# Nanobody designs against an Elizabethkingia anophelis lipocalin family protein

Target, a lipocalin family protein from Elizabethkingia anophelis: MTGTWKIVKTEIVSGKDKQKVLETKIPNDCEKKSTFEYTADGKYNILQYDYFNGACNIDEQSSISYTYNSTTKKLTIKYSEAEVYEANVEQLTKNKLQALGEYDGDYDKDGTKDYERIYLER

Starting nanobody (both chains numbered sequentially, without an antibody numbering scheme): QVQLVESGGGLVQPGGSLRLSCAASGSNLFFLRWGWYRQAPGEQRESVASMRRFGGTEYADSVKGRFTISRDNAKNTVALQMNSLKPEDTAVYYCHARRLRGPTKEDYWGQGTQVTVSS

The predicted pose of the binder on its target:
């Protein structure tokens, strides 16, 4: 998992089947410059870009803790003691990372929280 | 989900001041990056000001030196202090919040508050 990753796309998928794609988000040319780094010492380094007034600017830059359990495929990102994000790693190869995490909401209003599927490459 | 409610808009004369406020409610408010946008009738929505989660700010050139974005993390509010207002500042002003959880971005918008700068 360690290394620097770039976003390919994200999807919002139905929470009932984890298959029905409700929305697909493709990064713009500025967002494609963003990097998401997992380090061997357990740091998750975020450098995100997006447009502001037509100029490509840093949108977010941070370093936070993560763990990955390769047996359970559980990725855990600890933003604070109270704010933890968990995702299931669905695919991890030399140059592809696909993860499924909980989306905070019920996008299709079907009574079950939906998921976000994140596609990264390097 | 995050809900945003703006307040503080109104009618003001050129050269006057207004302070807009935006209150956030919902879950996972810790991760928010704040912004103010505006839209005049028939125009595209444009960025006015933004504040990164860790305090960096950006302003549109047309408002630099006149507008100031600020936040109160204890109250989950963001404000836009608007000074030296001009007729071209007339627009609906929208509070924007972006939740950033790694590569995932979620955007939330308020309903808007009208600002009218006129004699």
């Amino acid at each position: 998992m360690t290394g620097t990753w770039k976003i390919v796309k994200t999807e919002i998928v139905s929470g009932k089947d984890k298959q029905k794609v409700l929305e697909t988000k493709i990064p713009n040319d500025c967002e494609k410059k963003s990097t998401f780094e997992y380090t061997a010492d357990g740091k998750y380094n975020i450098l995100q870009y997006d447009y502001f007034n037509g100029a490509c600017n840093i949108d977010e830059q941070s370093s936070i803790s993560y763990t990955y359990n390769s047996t359970t495929k559980k990725l855990t990102i600890k933003y604070s003691e109270a704010e933890v994000y968990e995702a299931n790693v669905e695919q991890l190869t030399k140059n592809k990372l696909q993860a499924l995490g909980e989306y905070d909401g019920d996008y299709d209003k079907d009574g079950t929280k939906d998921y976000e599927r994140i596609y990264l490459e390097r | 989900q995050v809900q945003l409610v703006e307040s503080g808009g109104g009618l003001v004369q050129p050269g006057g001041s207004l302070r807009l406020s935006c209150a956030a409610s919902g879950s996972n408010l810790f991760f928010l990056r704040w912004g103010w946008y505006r839209q005049a009738p028939g125009e595209q929505r444009e960025s006015v000001a933004s504040m990164r989660r860790f305090g960096g700010t950006e302003y549109a050139d047309s408002v630099k030196g006149r507008f100031t974005i600020s936040r109160d993390n204890a109250k989950n509010t963001v404000a836009l202090q608007m000074n030296s207002l001009k007729p071209e500042d007339t627009a609906v002003y929208y509070c924007h919040a972006r939740r950033l959880r790694g590569p995932t971005k979620e955007d939330y918008w308020g309903q808007g508050t009208q600002v009218t700068v006129s004699s």

All structures and effects on binding were predicted by computer, not measured.

## CDR3 and CDR1 at the acidic and aromatic surface

The binder changes Arg99Lys and Leu100Arg were together predicted to be harmless, and the starting sequence remained the template, the best design so far. Leu100 had rested against target Glu60; Arg100 formed a salt bridge with it and also reached target Gln48 and Tyr79. Lys99, however, lost the arginine's salt bridge to target Asp104, so gain and loss may have cancelled.

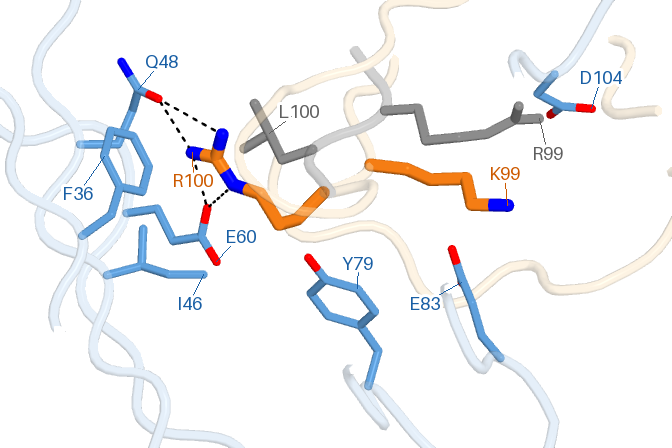
Leu100Arg and Arg99Lys with target Gln48, Glu60, Tyr79 and Asp104; in close-ups, old side chains are gray, new ones orange and target residues blue. Here and below, any dashes link polar atoms that lie close in one sampled model; only those that persist from model to model count as bonds in the text.

Asn28Glu with Leu100Asn came out behind in the prediction and gave no reliable binding mode. Asn28 had only grazed target Glu83 and Asp104, which could repel a glutamate, while the shorter, polar Asn100 may have been a poor substitute for leucine against target Glu60.

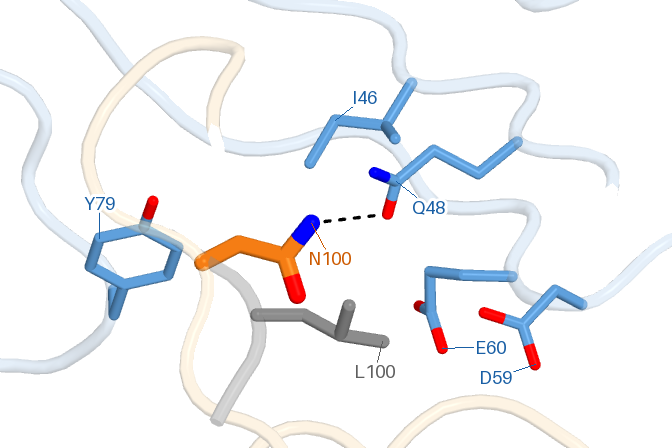
Leu100Asn with target Ile46, Gln48, Glu60 and Tyr79.

Predicted affinity fell sharply with Asn28Arg, Arg33Thr and Thr104Asp, and the binder's position was uncertain. Threonine could not reproduce the salt bridge from Arg33 to target Asp59. Binder Thr104 had hydrogen-bonded to target Glu116, where an aspartate would probably face a like charge.

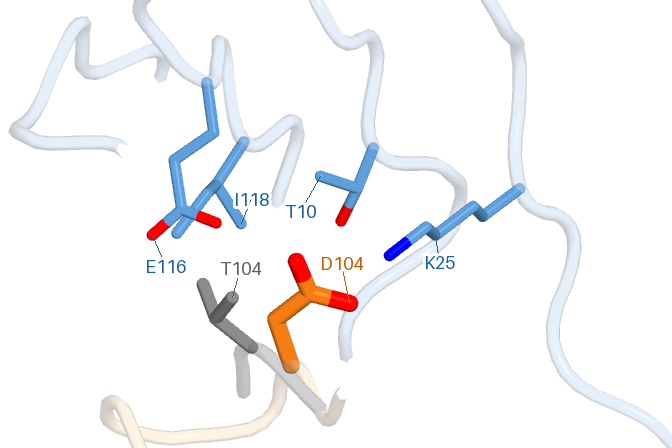
Thr104Asp with target Thr10, Lys25, Glu116 and Ile118.

Arg99Lys with Gly102Asp was disfavored by the calculation, again without a dependable complex. In the template, Arg99 paired with target Asp104 and the Gly102 backbone hydrogen-bonded to target Gln48 and Tyr79. Lys99 had been tolerated earlier, which cast more suspicion on the aspartate.

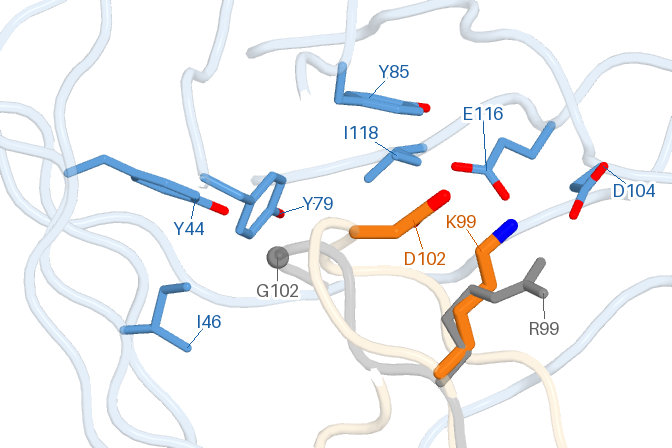
Gly102Asp and Arg99Lys laid onto the template's pose, with target Tyr44, Tyr79, Tyr85 and Asp104.

Phe30His with Lys105Arg ranked level with the template and was not kept. His30 gave up the phenylalanine's packing on target Tyr79 and Ser80 but hydrogen-bonded to Glu83. Arg105 lost the lysine's links to target Lys25 and Asp59 while keeping salt bridges to Glu31 and Asp50, suggesting that either positive side chain could serve there.

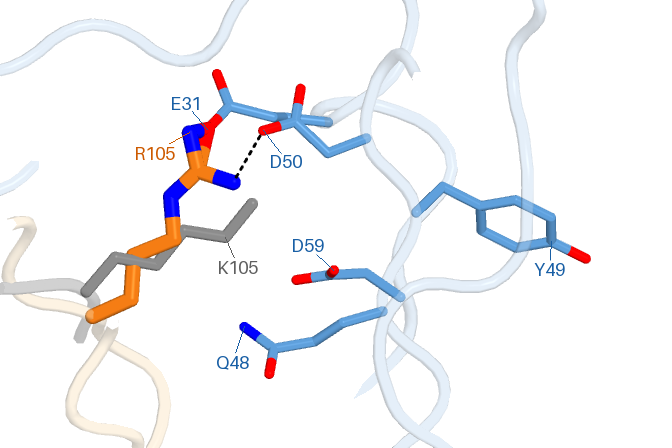
Lys105Arg with target Glu31, Asp50 and Asp59.

Tyr59Phe and Leu100Phe left predicted affinity about the same and were set aside. Binder position 59 lost only a faint contact with target Phe52. The Phe100 ring extended the leucine's packing from target Glu60 to Ile46 and Gln48, and its backbone hydrogen-bonded to Tyr79. There was evidently room for a ring, but the extra contact brought no net benefit.

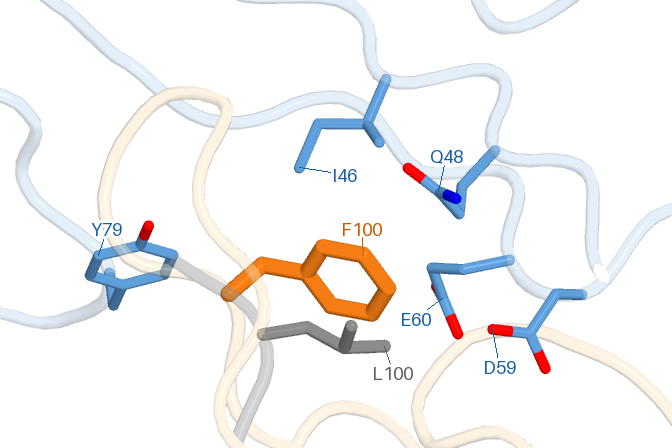
Leu100Phe with target Ile46, Gln48, Glu60 and Tyr79.

Asn28Arg, Gly102Arg and Thr104Asp ranked far lower, and the binder could not be placed with confidence. A long arginine may have disturbed the backbone hydrogen bonds of Gly102, and aspartate again replaced the hydroxyl facing target Glu116. Asn28Arg and Thr104Asp only ever appeared together, so their effects could not be separated.

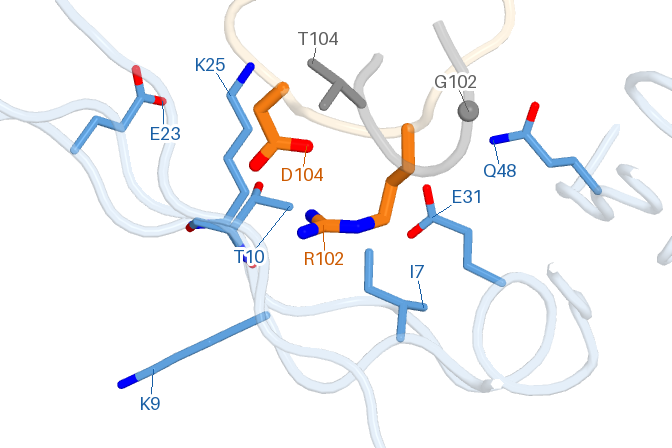
Gly102Arg and Thr104Asp laid onto the template's pose, with target Ile7, Thr10, Lys25 and Gln48.

Phe30His with Gly102Tyr was predicted to be harmful and left the binding mode unresolved. Histidine had already replaced Phe30 in a neutral design, making the bulky tyrosine the likelier cause. It may have been hard to accommodate where the glycine backbone met target Gln48 and Tyr79.

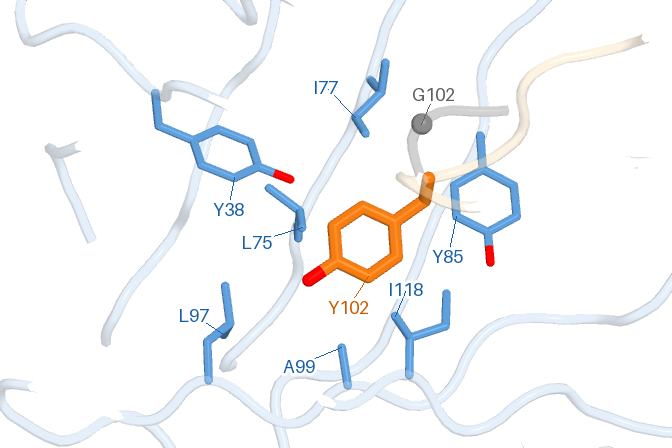
Gly102Tyr with target Tyr38, Leu75, Ile77 and Tyr85.

## The contacts around target Glu83 and Asp104

Ser27Thr with Phe30Trp came out even in the prediction, leaving the template unchanged. Thr27 lost the serine's hydrogen bond to target Asp104, although binder Tyr108 gained one. Trp30 still packed against target Tyr79 and Glu83 but no longer Ser80, so the larger ring offered no evident advantage.

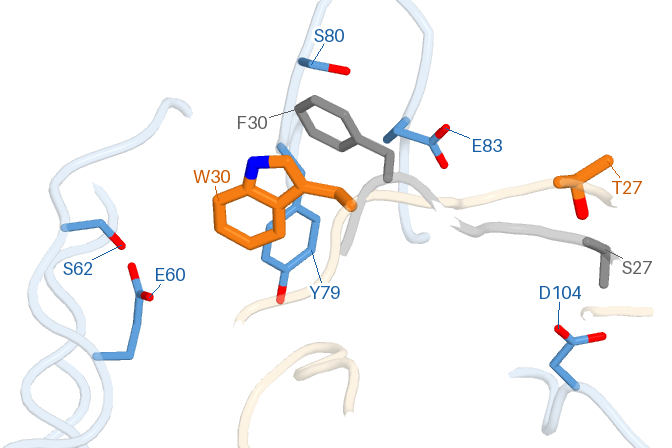
Phe30Trp and Ser27Thr with target Tyr79, Ser80, Glu83 and Asp104.

Phe30Tyr with Glu106Arg came out ahead in the prediction and became the template. Tyr30 kept the ring against target Tyr79 and added hydrogen bonds to Glu60 and, through its backbone, Glu83. Binder Glu106 had sat near the like charge of target Glu116; Arg106 removed that pairing, stayed against target Tyr103 and hydrogen-bonded to the Asp104 backbone. Either change could explain the gain, which came despite binder Arg33 losing its salt bridge to target Asp59.

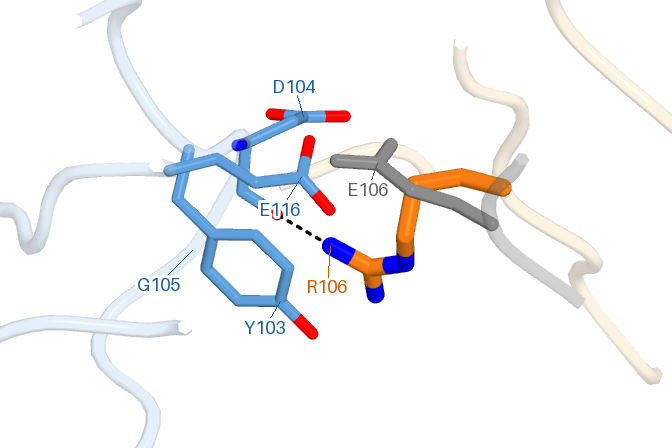
Glu106Arg with target Tyr103, Asp104 and Glu116.

Predicted affinity fell with Tyr30Leu and Tyr108Asn. Leu30 retained none of the tyrosine's contacts with target Glu60, Tyr79 and Glu83, and Asn108 lost the hydrogen bond to target Asp104. Both replacements were shorter and probably lacked the necessary reach.

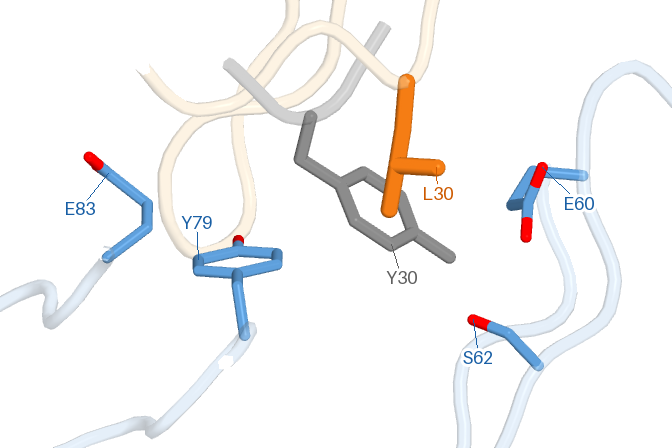
Tyr30Leu with target Glu60, Tyr79 and Glu83.

Leu32Pro and Arg53Lys were neutral in the calculation and were not carried forward. Position 32 had little contact with the target before or after, and Lys53 only brushed target Glu60, against which the arginine had packed. Binder Arg33 regained its salt bridge to target Asp59, perhaps offsetting that loss.

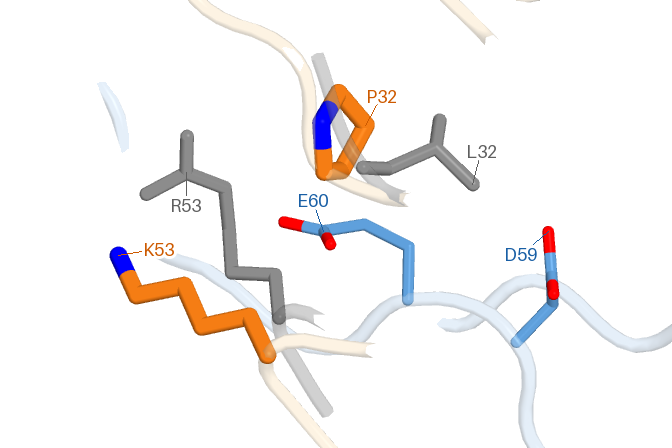
Arg53Lys and Leu32Pro with target Asp59 and Glu60.

Leu29Tyr, Lys105Ile and Tyr108Arg were strongly disfavored by the calculation. Position 29 stayed marginal, and Arg108 replaced the tyrosine's hydrogen bond to target Asp104 with a salt bridge and a bond to its backbone. Ile105 packed on target Gln48 but could not form the lysine's salt bridges to Glu31 and Asp50. Leaving these acids without that partner was the most plausible cause, though it was not tested alone.

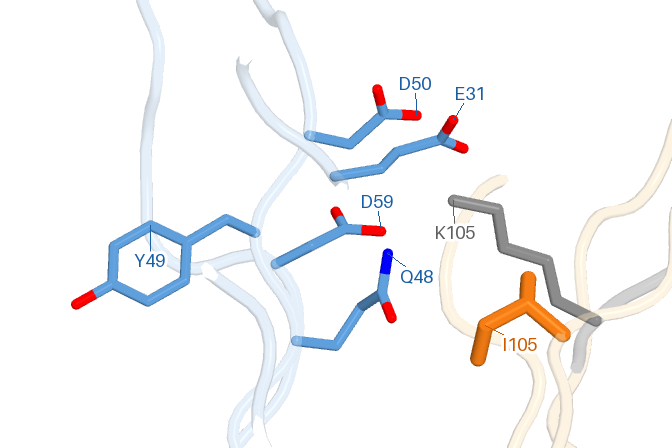
Lys105Ile with target Glu31, Gln48 and Asp50.

## The CDR2 face and the CDR3 tip

Arg52Phe with Thr104Ser was predicted to be harmless, and the template stood. Binder position 52 lay against target Phe52 with either side chain. Ser104, lacking threonine's methyl group, lost packing on target Thr10 and Ile118 but kept the hydrogen bond to Glu116, suggesting that the hydroxyl mattered more.

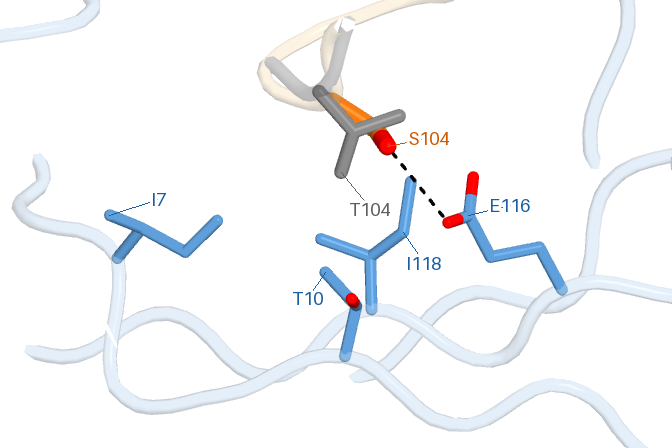
Thr104Ser with target Thr10, Glu116 and Ile118.

Predicted affinity rose with Ser50Ile, Glu58Asn and Thr104Ser, and all three entered the template. The binder shifted position. Ile50 offered target Phe52 a larger nonpolar surface than serine had, while Asn58 stayed against that ring, hydrogen-bonded to target Asn57 and removed a negative charge facing an acidic protein. Ser104 still bonded to target Glu116. Its presence in the preceding neutral design pointed toward the CDR2 changes, without distinguishing between them.

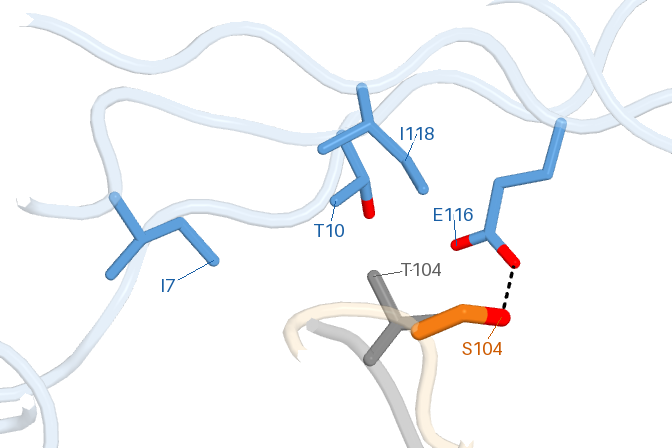
Thr104Ser with target Ile7, Thr10, Glu116 and Ile118.

Tyr59Trp with Gly102Tyr came out far behind in the prediction. Trp59, like the tyrosine, hardly met target Phe52. Tyr102 packed among target Tyr38, Tyr44, Leu75, Ile77, Tyr85 and Leu120, but the glycine's backbone hydrogen bond to Gln48 disappeared, as did that from binder Lys105 to target Lys25. The added packing did not explain the result; a side chain at 102 may have strained the loop.

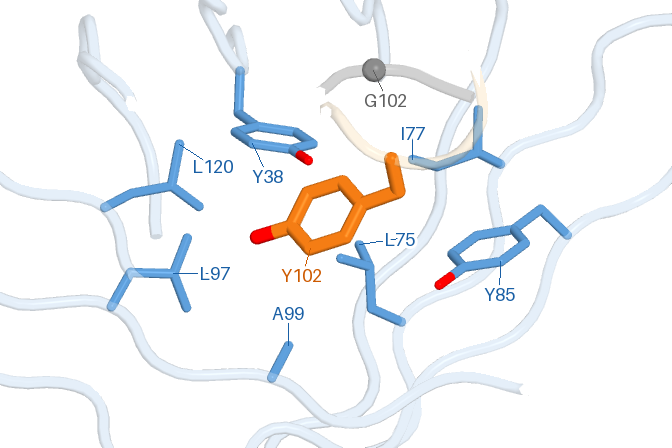
Gly102Tyr with target Tyr38, Leu75, Ile77, Tyr85 and Leu120.

## The contacts at target Ser80 and Phe36

Leu29Val with Phe31Tyr was favored by the calculation and became the template. Position 29 made no lasting contact in either form, and Tyr31 packed on target Ser80 just as phenylalanine had, so direct contacts did not explain the gain. The effect may have been indirect, since binder Arg52 and Arg53 made new contacts with target Asp59 and Glu60.

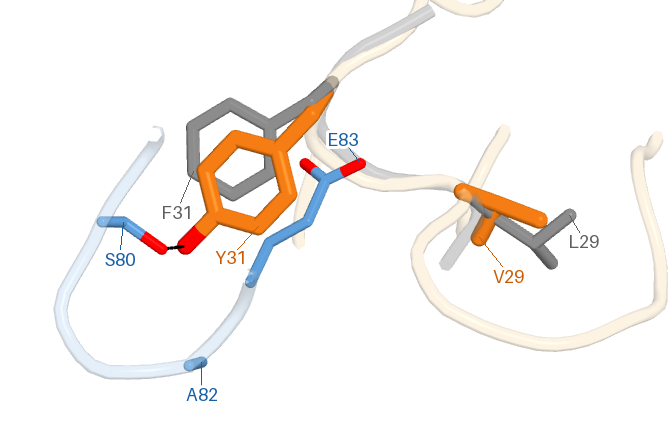
Phe31Tyr and Leu29Val with target Ser80, Ala82 and Glu83.

Tyr31Phe, Ile50Ser and Pro103Val ranked much lower, and the binder moved. The two reversions lost the contact with target Ser80 and most of position 50's packing on target Phe52. Val103 kept the proline's contacts with target Phe36, Ile118 and Leu120 and added Ile7, but may have left the loop less rigid. No single change could be blamed.

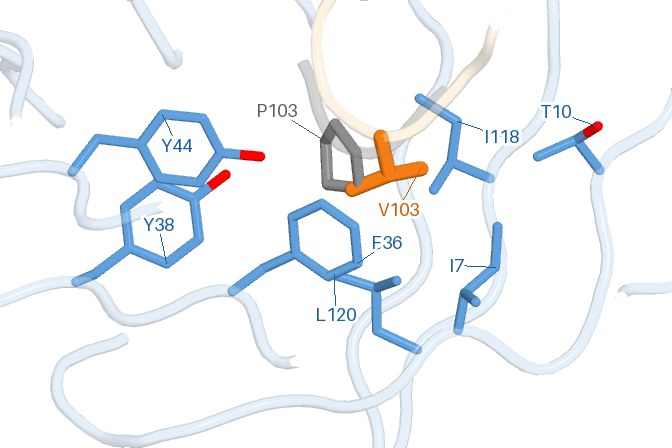
Pro103Val with target Ile7, Phe36, Ile118 and Leu120.

## The interface as a whole

The best design carried Leu29Val, Phe30Tyr, Phe31Tyr, Ser50Ile, Glu58Asn, Thr104Ser and Glu106Arg. It ranked far higher than the start, with a confidently predicted interface.

Best design: QVQLVESGGGLVQPGGSLRLSCAASGSNVYYLRWGWYRQAPGEQRESVAIMRRFGGTNYADSVKGRFTISRDNAKNTVALQMNSLKPEDTAVYYCHARRLRGPSKRDYWGQGTQVTVSS

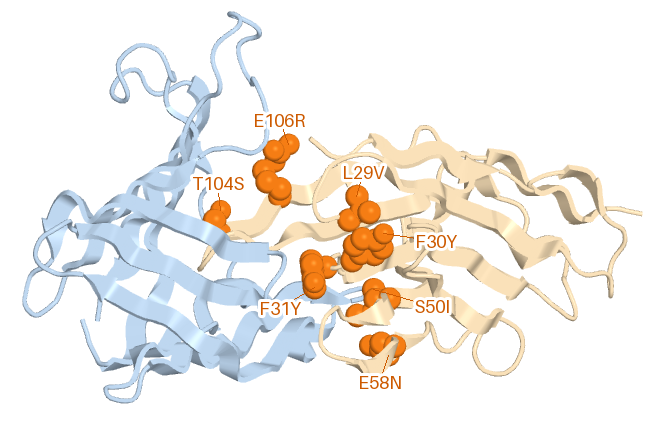
The whole final complex, with the target pale blue, the binder pale orange and side chains that differ from the start as orange spheres.

The predictions favor a binder that meets this target's acids with positive side chains. Binder Arg33 paired with target Asp59, Arg98 with Asp50 and Asp59, Arg53 with Glu83, Arg99 with Glu83 and Asp104, and Lys105 with Glu31 and Asp50. The CDR3 tip was best served by glycine at 102, proline at 103 against target Phe36, Ile118 and Leu120, and a small hydroxyl side chain at 104 for target Glu116, with arginine at 106 against target Tyr103.

Elsewhere, the predictions favor nonpolar Ile50 and uncharged Asn58 against target Phe52, Phe54 against target Ile46, Ile64 and Tyr79, and tyrosines at 30, 31 and 108, although Tyr30 was not among the final direct contacts. Position 100 accepted leucine, arginine or phenylalanine.

Because changes were always made in groups, the cautions are inferences. The predictions argue against any of the side chains tried at 102, an acid facing target Glu116, a charged residue at 28 and loss of the positive charge at 105.